A tryptophan on a loop is the landmark of this site on a glutaredoxin domain-containing protein from Ascaridoidea. Nearby lie a short leucine-bearing strand, the start of a helix with several acidic residues, and a patch of basic side chains.

The target sequence: MYLFSYLDGEREKFLLELNKRLASLINQSRLMIFIKGEPDAPKCGFTRQLLELLKDLKADFSSFDILSDESVRQGLKEYSKWPTYPQIYLDGELLGGLDVFREEISDKSFVEKLPKISS

The starting design, a 64-residue minibinder: MLTPHGRQLRRRLRELLPAGRREDAARAVEAALRAAPSERERREVRAWKREALRDDDQDDRANQ

In silico complex, binder last:
Amino acid sequence: MYLFSYLDGEREKFLLELNKRLASLINQSRLMIFIKGEPDAPKCGFTRQLLELLKDLKADFSSFDILSDESVRQGLKEYSKWPTYPQIYLDGELLGGLDVFREEISDKSFVEKLPKISS
Amino acid sequence: MLTPHGRQLRRRLRELLPAGRREDAARAVEAALRAAPSERERREVRAWKREALRDDDQDDRANQ
Repeated sequence: MYLFSYLDGEREKFLLELNKRLASLINQSRLMIFIKGEPDAPKCGFTRQLLELLKDLKADFSSFDILSDESVRQGLKEYSKWPTYPQIYLDGELLGGLDVFREEISDKSFVEKLPKISS
Repeated sequence: MLTPHGRQLRRRLRELLPAGRREDAARAVEAALRAAPSERERREVRAWKREALRDDDQDDRANQ
């Protein structure tokens, strides 16, 4: 009884802390992406293609390399209910990955709402 | 922005894939393709199909 209650408490604390961290990462900027690699060093073709799209759109984004943190990589799959990367978030909401993002940017009003790099 | 049809499929996939129900997810995609009211919705469903049915560990070798 006490052992099971103790382990449930420790698991709950771990998940609360992880979820708090995931929420913070998701909201790091208006457009936030979770990718394999970094913007100047992508480690997957899907990531490379996404970064090319974002560059062409002059989108202002932040990124997280999920290969750098296995807790984030696996925890975000559970948190988001989505099992693959890249994952793209706009204003805290999961848009999808590369293929869905490609389809959404064919809508000019969507593209106009994306944060842009200003100079 | 996804259409209502595309958002409905996304919601269904977010229920099925975490549960490990990959064959049910594939069936949901096929049903959504047959029920798509326009080419725009068919394109959205095909985009979700590509994302939902790929394996997370396949992409490192596809960098070409």

The binder's first helix lies against that tryptophan, target W82. Its third helix meets target G97 through E103, and its fourth reaches target K36, R73 and K77. Every structure and outcome here is computed rather than measured, with binding predicted from how a model rates the interface.

Round 1. What does A47I do in the binder's third helix?

Prediction: It scores below the starting design and is dropped. The alanine rests its methyl group against target D99 and V100. With isoleucine, the model cannot place the binder reliably, so there are no new contacts to inspect. A larger, branched side chain may simply lack room here.

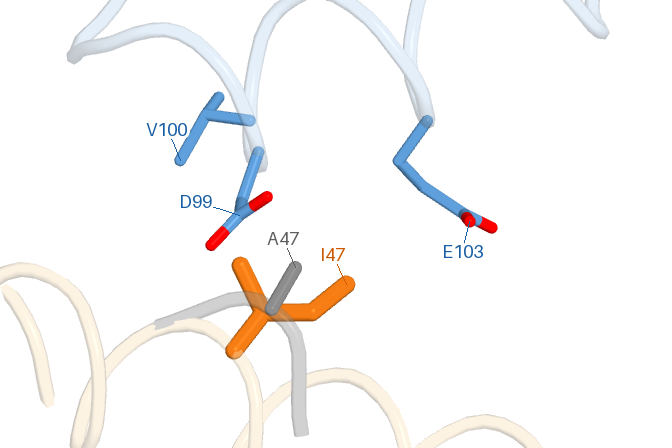
A47I beside target D99, V100 and E103, with the old side chain gray, the new one orange and target residues blue. In every panel, a dashed line is a polar contact in that particular model; the description keeps to bonds found in a majority of the models.

Round 2. How does R14H, in the binder's first helix, fare?

Prediction: It comes out far behind, and the starting design stays. The arginine hydrogen-bonds to the backbone of target S80 and lies along K81 and W82. The histidine variant yields no trustworthy pose. Shorter and mostly uncharged, histidine probably cannot supply the same reach and packing.

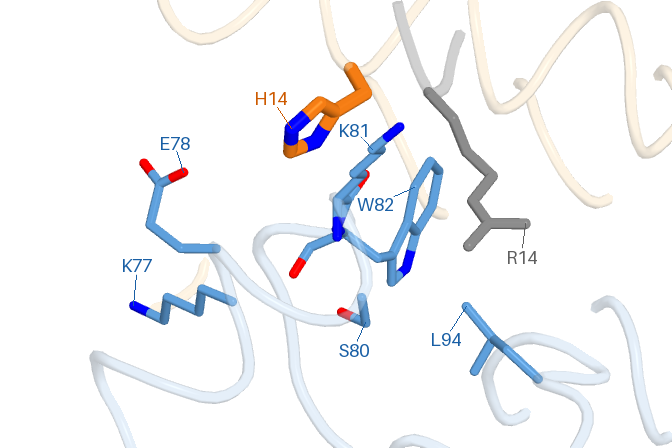
R14H with target S80, K81, W82 and L94.

Round 3. What follows from M1G, at the binder's N-terminus?

Prediction: The substitution is predicted to be very helpful, and this becomes the best design so far. Methionine only grazes target E104, D107 and F110. Glycine uses its backbone to hydrogen-bond with target D107 and the backbone of E104, while binder R10 gains a bond to the backbone of target L95. Shedding the side chain plausibly lets the chain end settle against this acidic patch.

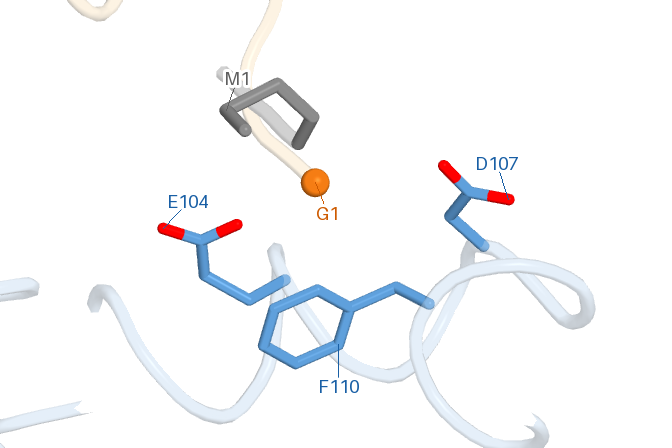
M1G with target E104, D107 and F110.

Round 4. What happens with R43H+E51Q, both in the binder's third helix?

Prediction: The pair scores far below the M1G design and is set aside. At binder position 43, a salt bridge with target E103 dwindles to a faint touch. Binder E51 hydrogen-bonds to the backbone of target G97, L98, D99 and V100; glutamine adds packing on W82 but loses the V100 bond. Binder L2, R10 and L13 also lose contacts. Backbone amides at the start of a helix generally favor a negative partner, so neutralizing E51 could be costly, though either substitution may be responsible.

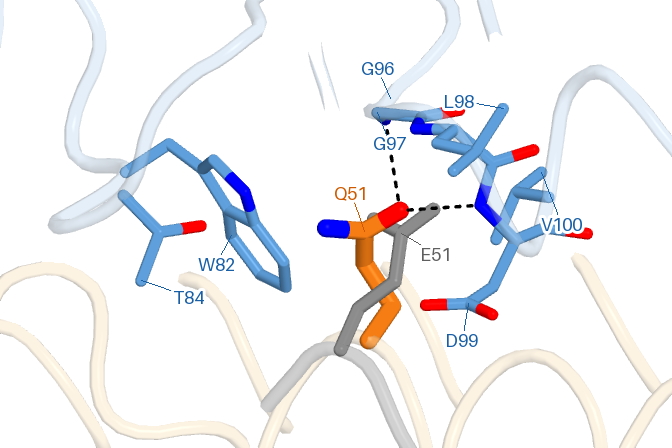
E51Q with target W82 and G97 through V100.

Round 5. Where does W48L, in the binder's third helix, rank?

Prediction: Far above the best design so far, so it is carried forward with M1G. The tryptophan lies against target W82, G96 and V100, and leucine retains W82 and V100. Binder E51 now packs and hydrogen-bonds with target W82, and binder E44 reaches target E103. In exchange, binder L13 and L17 leave target W82, and binder R10 loses its bond to target L94. The smaller hydrophobe may let the third helix seat more snugly.

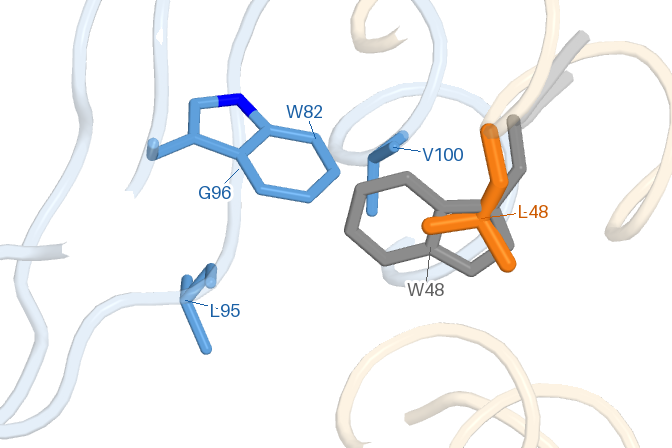
W48L with target W82, G96 and V100.

Round 6. What about R10W+R54L, in the binder's first helix and the loop after its third?

Prediction: Together they are predicted to be harmful, and neither is kept. Binder W10 spreads over target W82, L94, L95 and G96, but gives up the arginine's salt bridge to E104 and bond to the L95 backbone. Binder L54 still meets target F46 but loses T84 and the bond to the Y85 backbone. The binder's N-terminus also loses bonds to target E104. The added hydrophobic contact apparently fails to repay the polar losses, though the cost cannot be assigned to one position.

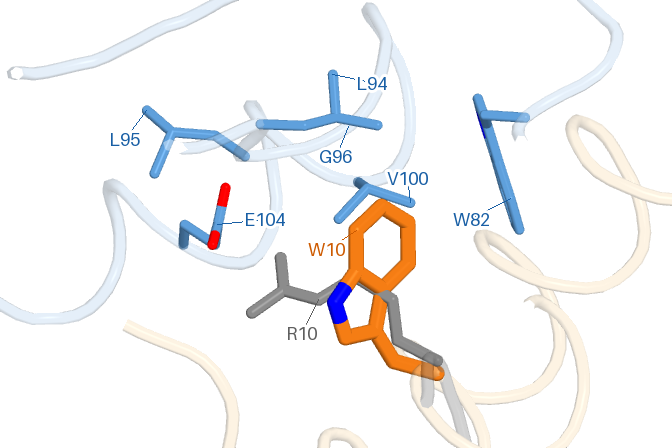
R10W with target W82, L94, L95, G96 and E104.

Round 7. How does the binder respond to A47V?

Prediction: It comes out far behind, so alanine stays. Valine touches the same target residues, D99 and V100, but neighboring binder L48 loses target W82 and V100, and binder L2 loses V100 too. A side chain that branches so near the backbone may wedge the surfaces apart, and valine is also a poorer helix former.

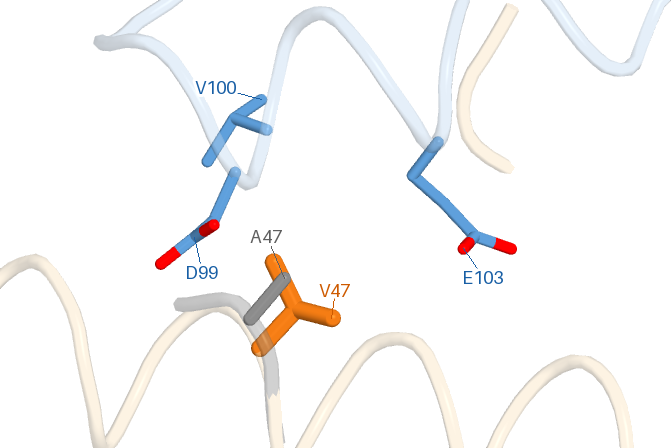
A47V with target D99, V100 and E103.

Round 8. What do two aromatics, A52W+R54F, do around the end of the binder's third helix?

Prediction: They score far below the best design so far and are discarded. Beforehand, binder A52 sits against target W82, and binder R54 contacts target F46, T84 and Y85. Afterward there is no dependable pose to examine. Crowding between the new tryptophan and target W82 is one possibility, but the pair does not isolate it.

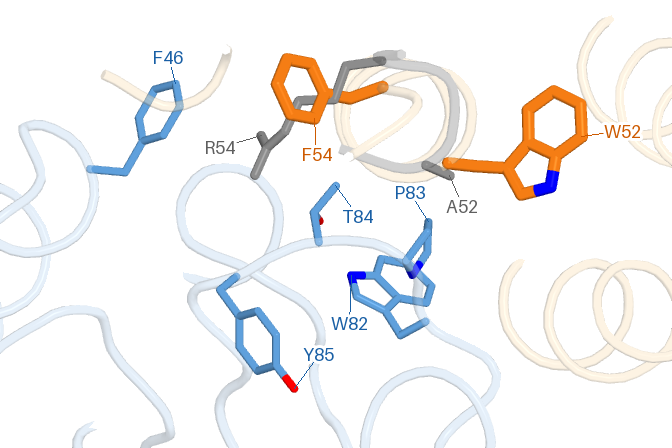
A52W+R54F with target F46, W82, T84 and Y85.

Round 9. What is the effect of L17F, in the binder's first helix?

Prediction: It is predicted to be harmless but no gain, and leucine is retained. Leucine touches target P83, and phenylalanine extends that to K77, E78 and K81. Meanwhile binder P18 loses its packing on target K81, and binder R43 on target E103. These changes may cancel out.

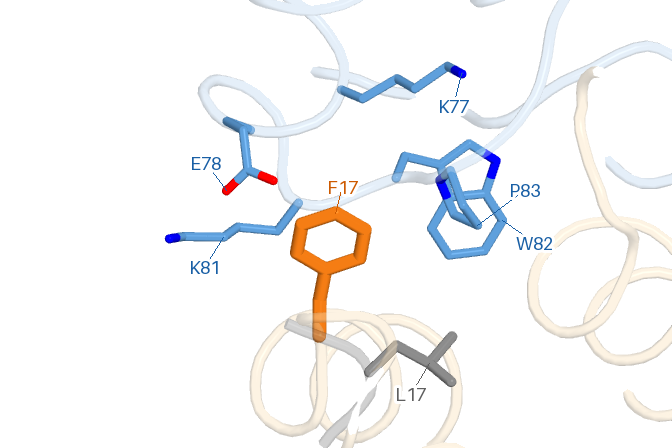
L17F with target K77, E78, K81 and P83.

Round 10. What if R54E reverses a charge in the binder's loop?

Prediction: The variant scores about level and is not adopted. Arginine lies against target F46 and T84 and bonds to the Y85 backbone, whereas glutamate finds no lasting partner. Those contacts therefore seem dispensable. This shifts suspicion toward R10W and A52W in the earlier pairs, although those placed different residues at position 54.

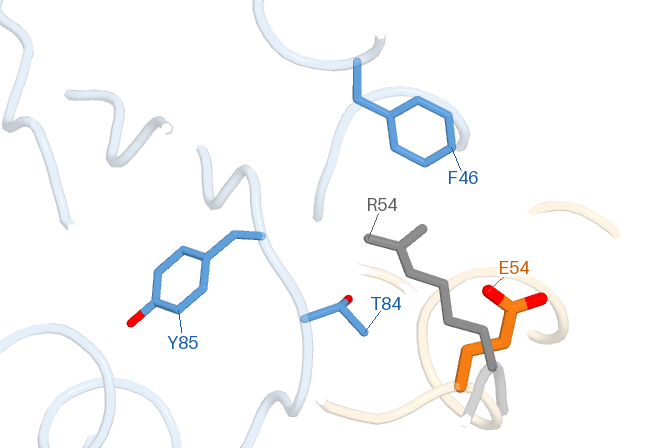
R54E with target F46, T84 and Y85.

Round 11. How does P18G+E51D, spanning the binder's first and third helices, turn out?

Prediction: It comes out ahead, and both substitutions join M1G and W48L. Binder G18 only brushes target K81, where proline was packed. Binder D51 keeps the bonds to the backbone of target G97 through V100 and still rests on W82, though without glutamate's hydrogen bond to it. A shorter acid may cap the target helix with less flexibility to lose, or removing proline may relax the binder's helix. The contacts do not settle which matters.

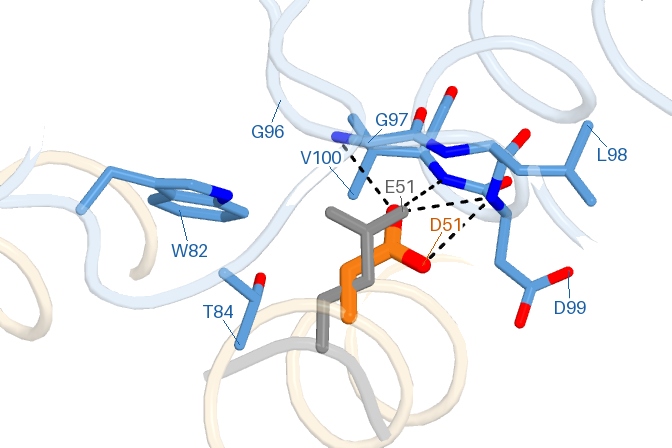
E51D with target W82, T84 and G97 through V100.

Round 12. What does A47E do on this background?

Prediction: It is predicted to be harmful and is dropped. Unlike alanine, glutamate misses target V100 and puts a negative charge beside D99. Binder L48 and D51 both come away from target W82, and D51 loses its bond to the target L98 backbone. Bulk and repulsion together probably disturb the center of the interface.

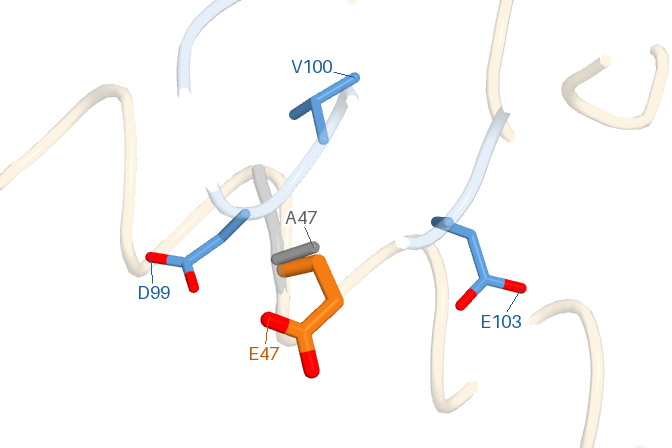
A47E with target D99, V100 and E103.

Round 13. And R14E+R50K, in the binder's first and third helices?

Prediction: This pair scores below the best design so far, so both arginines remain. Binder E14 still touches target W82 but loses L94 and the bond to the S80 backbone. Binder K50 stays against target D99 without the salt bridge. Glutamate cannot donate a hydrogen bond to a backbone carbonyl, which fits a preference for arginine at 14, but the lysine may share the cost.

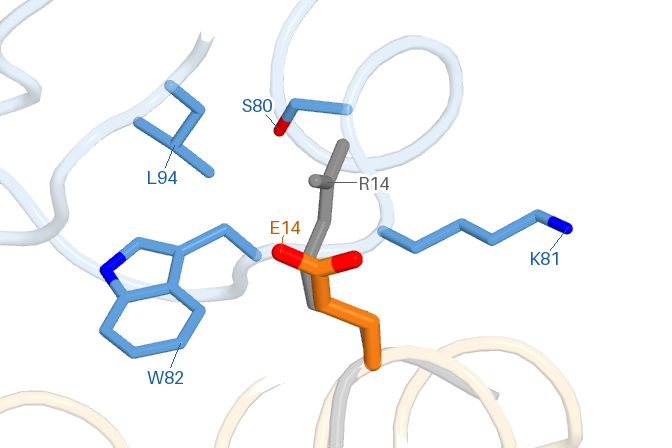
R14E with target S80, W82 and L94.

Round 14. How does E44H, in the binder's third helix, compare?

Prediction: It comes out behind, and glutamate stays. Either side chain lies against target E103. Binder R43 gains packing on that residue, while binder L2 loses its packing on target E104. Removing an acid next to an acid might look favorable, and the contacts do not clearly explain the result.

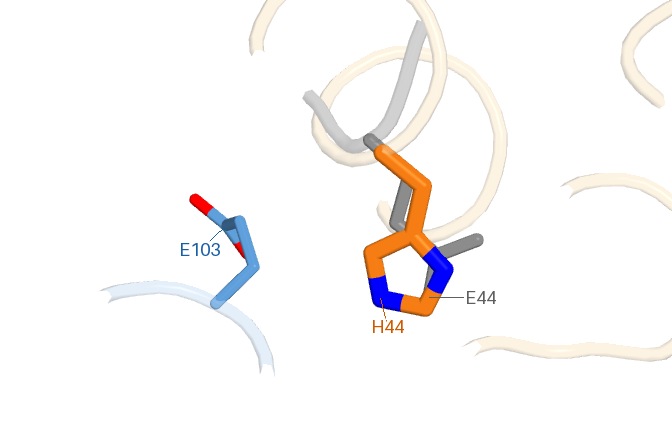
E44H with target E103.

Round 15. What comes of R43D, a charge reversal one binder position earlier?

Prediction: It is predicted to be harmless, with no advantage, and is not carried forward. A salt bridge with target E103 gives way to two negative charges close together. The pairing may be exposed enough for water to screen it. This suggests, without proving, that E51Q was the costlier half of round 4.

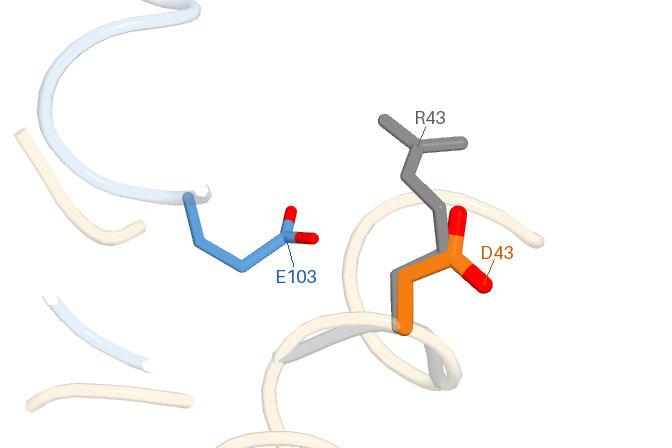
R43D with target E103.

Round 16. What happens when G1H+G18Q replaces two binder glycines?

Prediction: The design scores far below the best so far, and both glycines stay. Binder Q18 gains a hydrogen bond to target E78 and fuller contact with K81. Binder H1 still bonds through its backbone to target E104 and D107, but loses the backbone-to-backbone bond with E104. Binder R10 and R14 also lose packing on target L95 and L94, respectively. A side chain at position 1 may hinder close approach, as methionine seemed to, though G18Q could contribute.

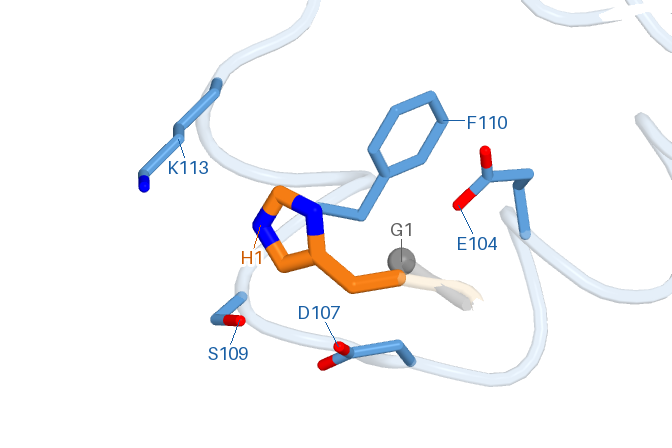
G1H with target E104, D107 and F110.

Round 17. What does D57K do in the binder's fourth helix?

Prediction: It comes out about even, and aspartate is retained. The aspartate forms salt bridges with target R73 and K77, while lysine makes no consistent contact. Those bridges appear to add little, perhaps because neighboring binder D56 also engages the basic patch.

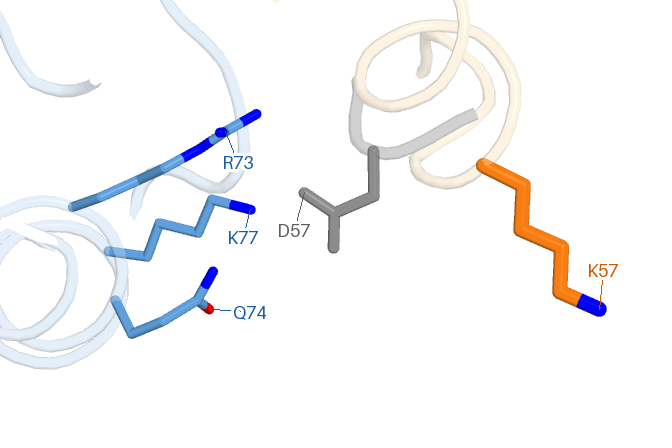
D57K with target R73, Q74 and K77.

Round 18. How does A47S fare in the binder's third helix?

Prediction: Serine scores about the same as alanine, which stays. Both rest against target D99 and V100. Serine is only slightly larger, so its tolerance, beside the losses with valine, isoleucine and glutamate, points to a tight space.

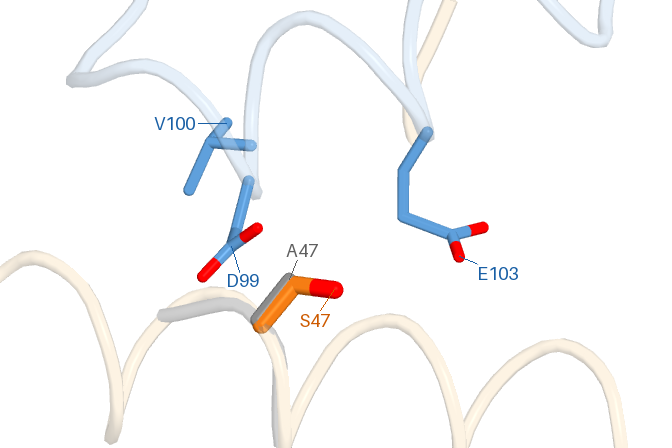
A47S with target D99, V100 and E103.

The best design overall carries M1G+P18G+W48L+E51D. It comes out far ahead of the start in the prediction, with a confidently modelled interface.

Its sequence: GLTPHGRQLRRRLRELLGAGRREDAARAVEAALRAAPSERERREVRALKRDALRDDDQDDRANQ

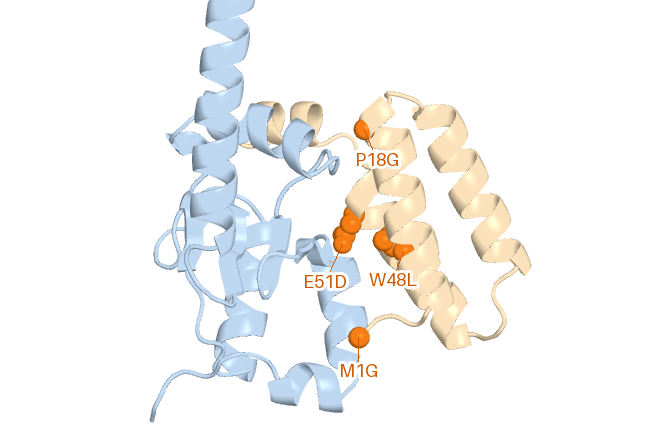
The final complex, with the target pale blue, the binder pale orange and side chains that differ from the start as orange spheres.

The predictions favor a binder whose third helix fits closely between target W82 and the stretch from G97 to V100. That means alanine or serine at binder position 47, and leucine rather than tryptophan at 48. An acid at 51 accepts hydrogen bonds from the target backbone; the best design uses aspartate, though its gain is shared with P18G. At the binder's N-terminus, glycine is favored, with its backbone meeting target E104 and D107. Arginine is preferred at binder position 14, reaching target S80, W82 and L94, and more tentatively at 10, beside target L95 and E104.

The predictions argue against branched or bulky side chains at binder position 47, and against histidine at 14 or 44. Paired substitutions also caution against a neutral residue at 51 or a large aromatic at 52. By contrast, binder positions 43, 54 and 57 each tolerate a charge reversal, and 17 accepts a larger hydrophobe. Predicted binding to this target seems to depend more on a close fit and on the central and N-terminal backbone hydrogen bonds than on the outlying salt bridges.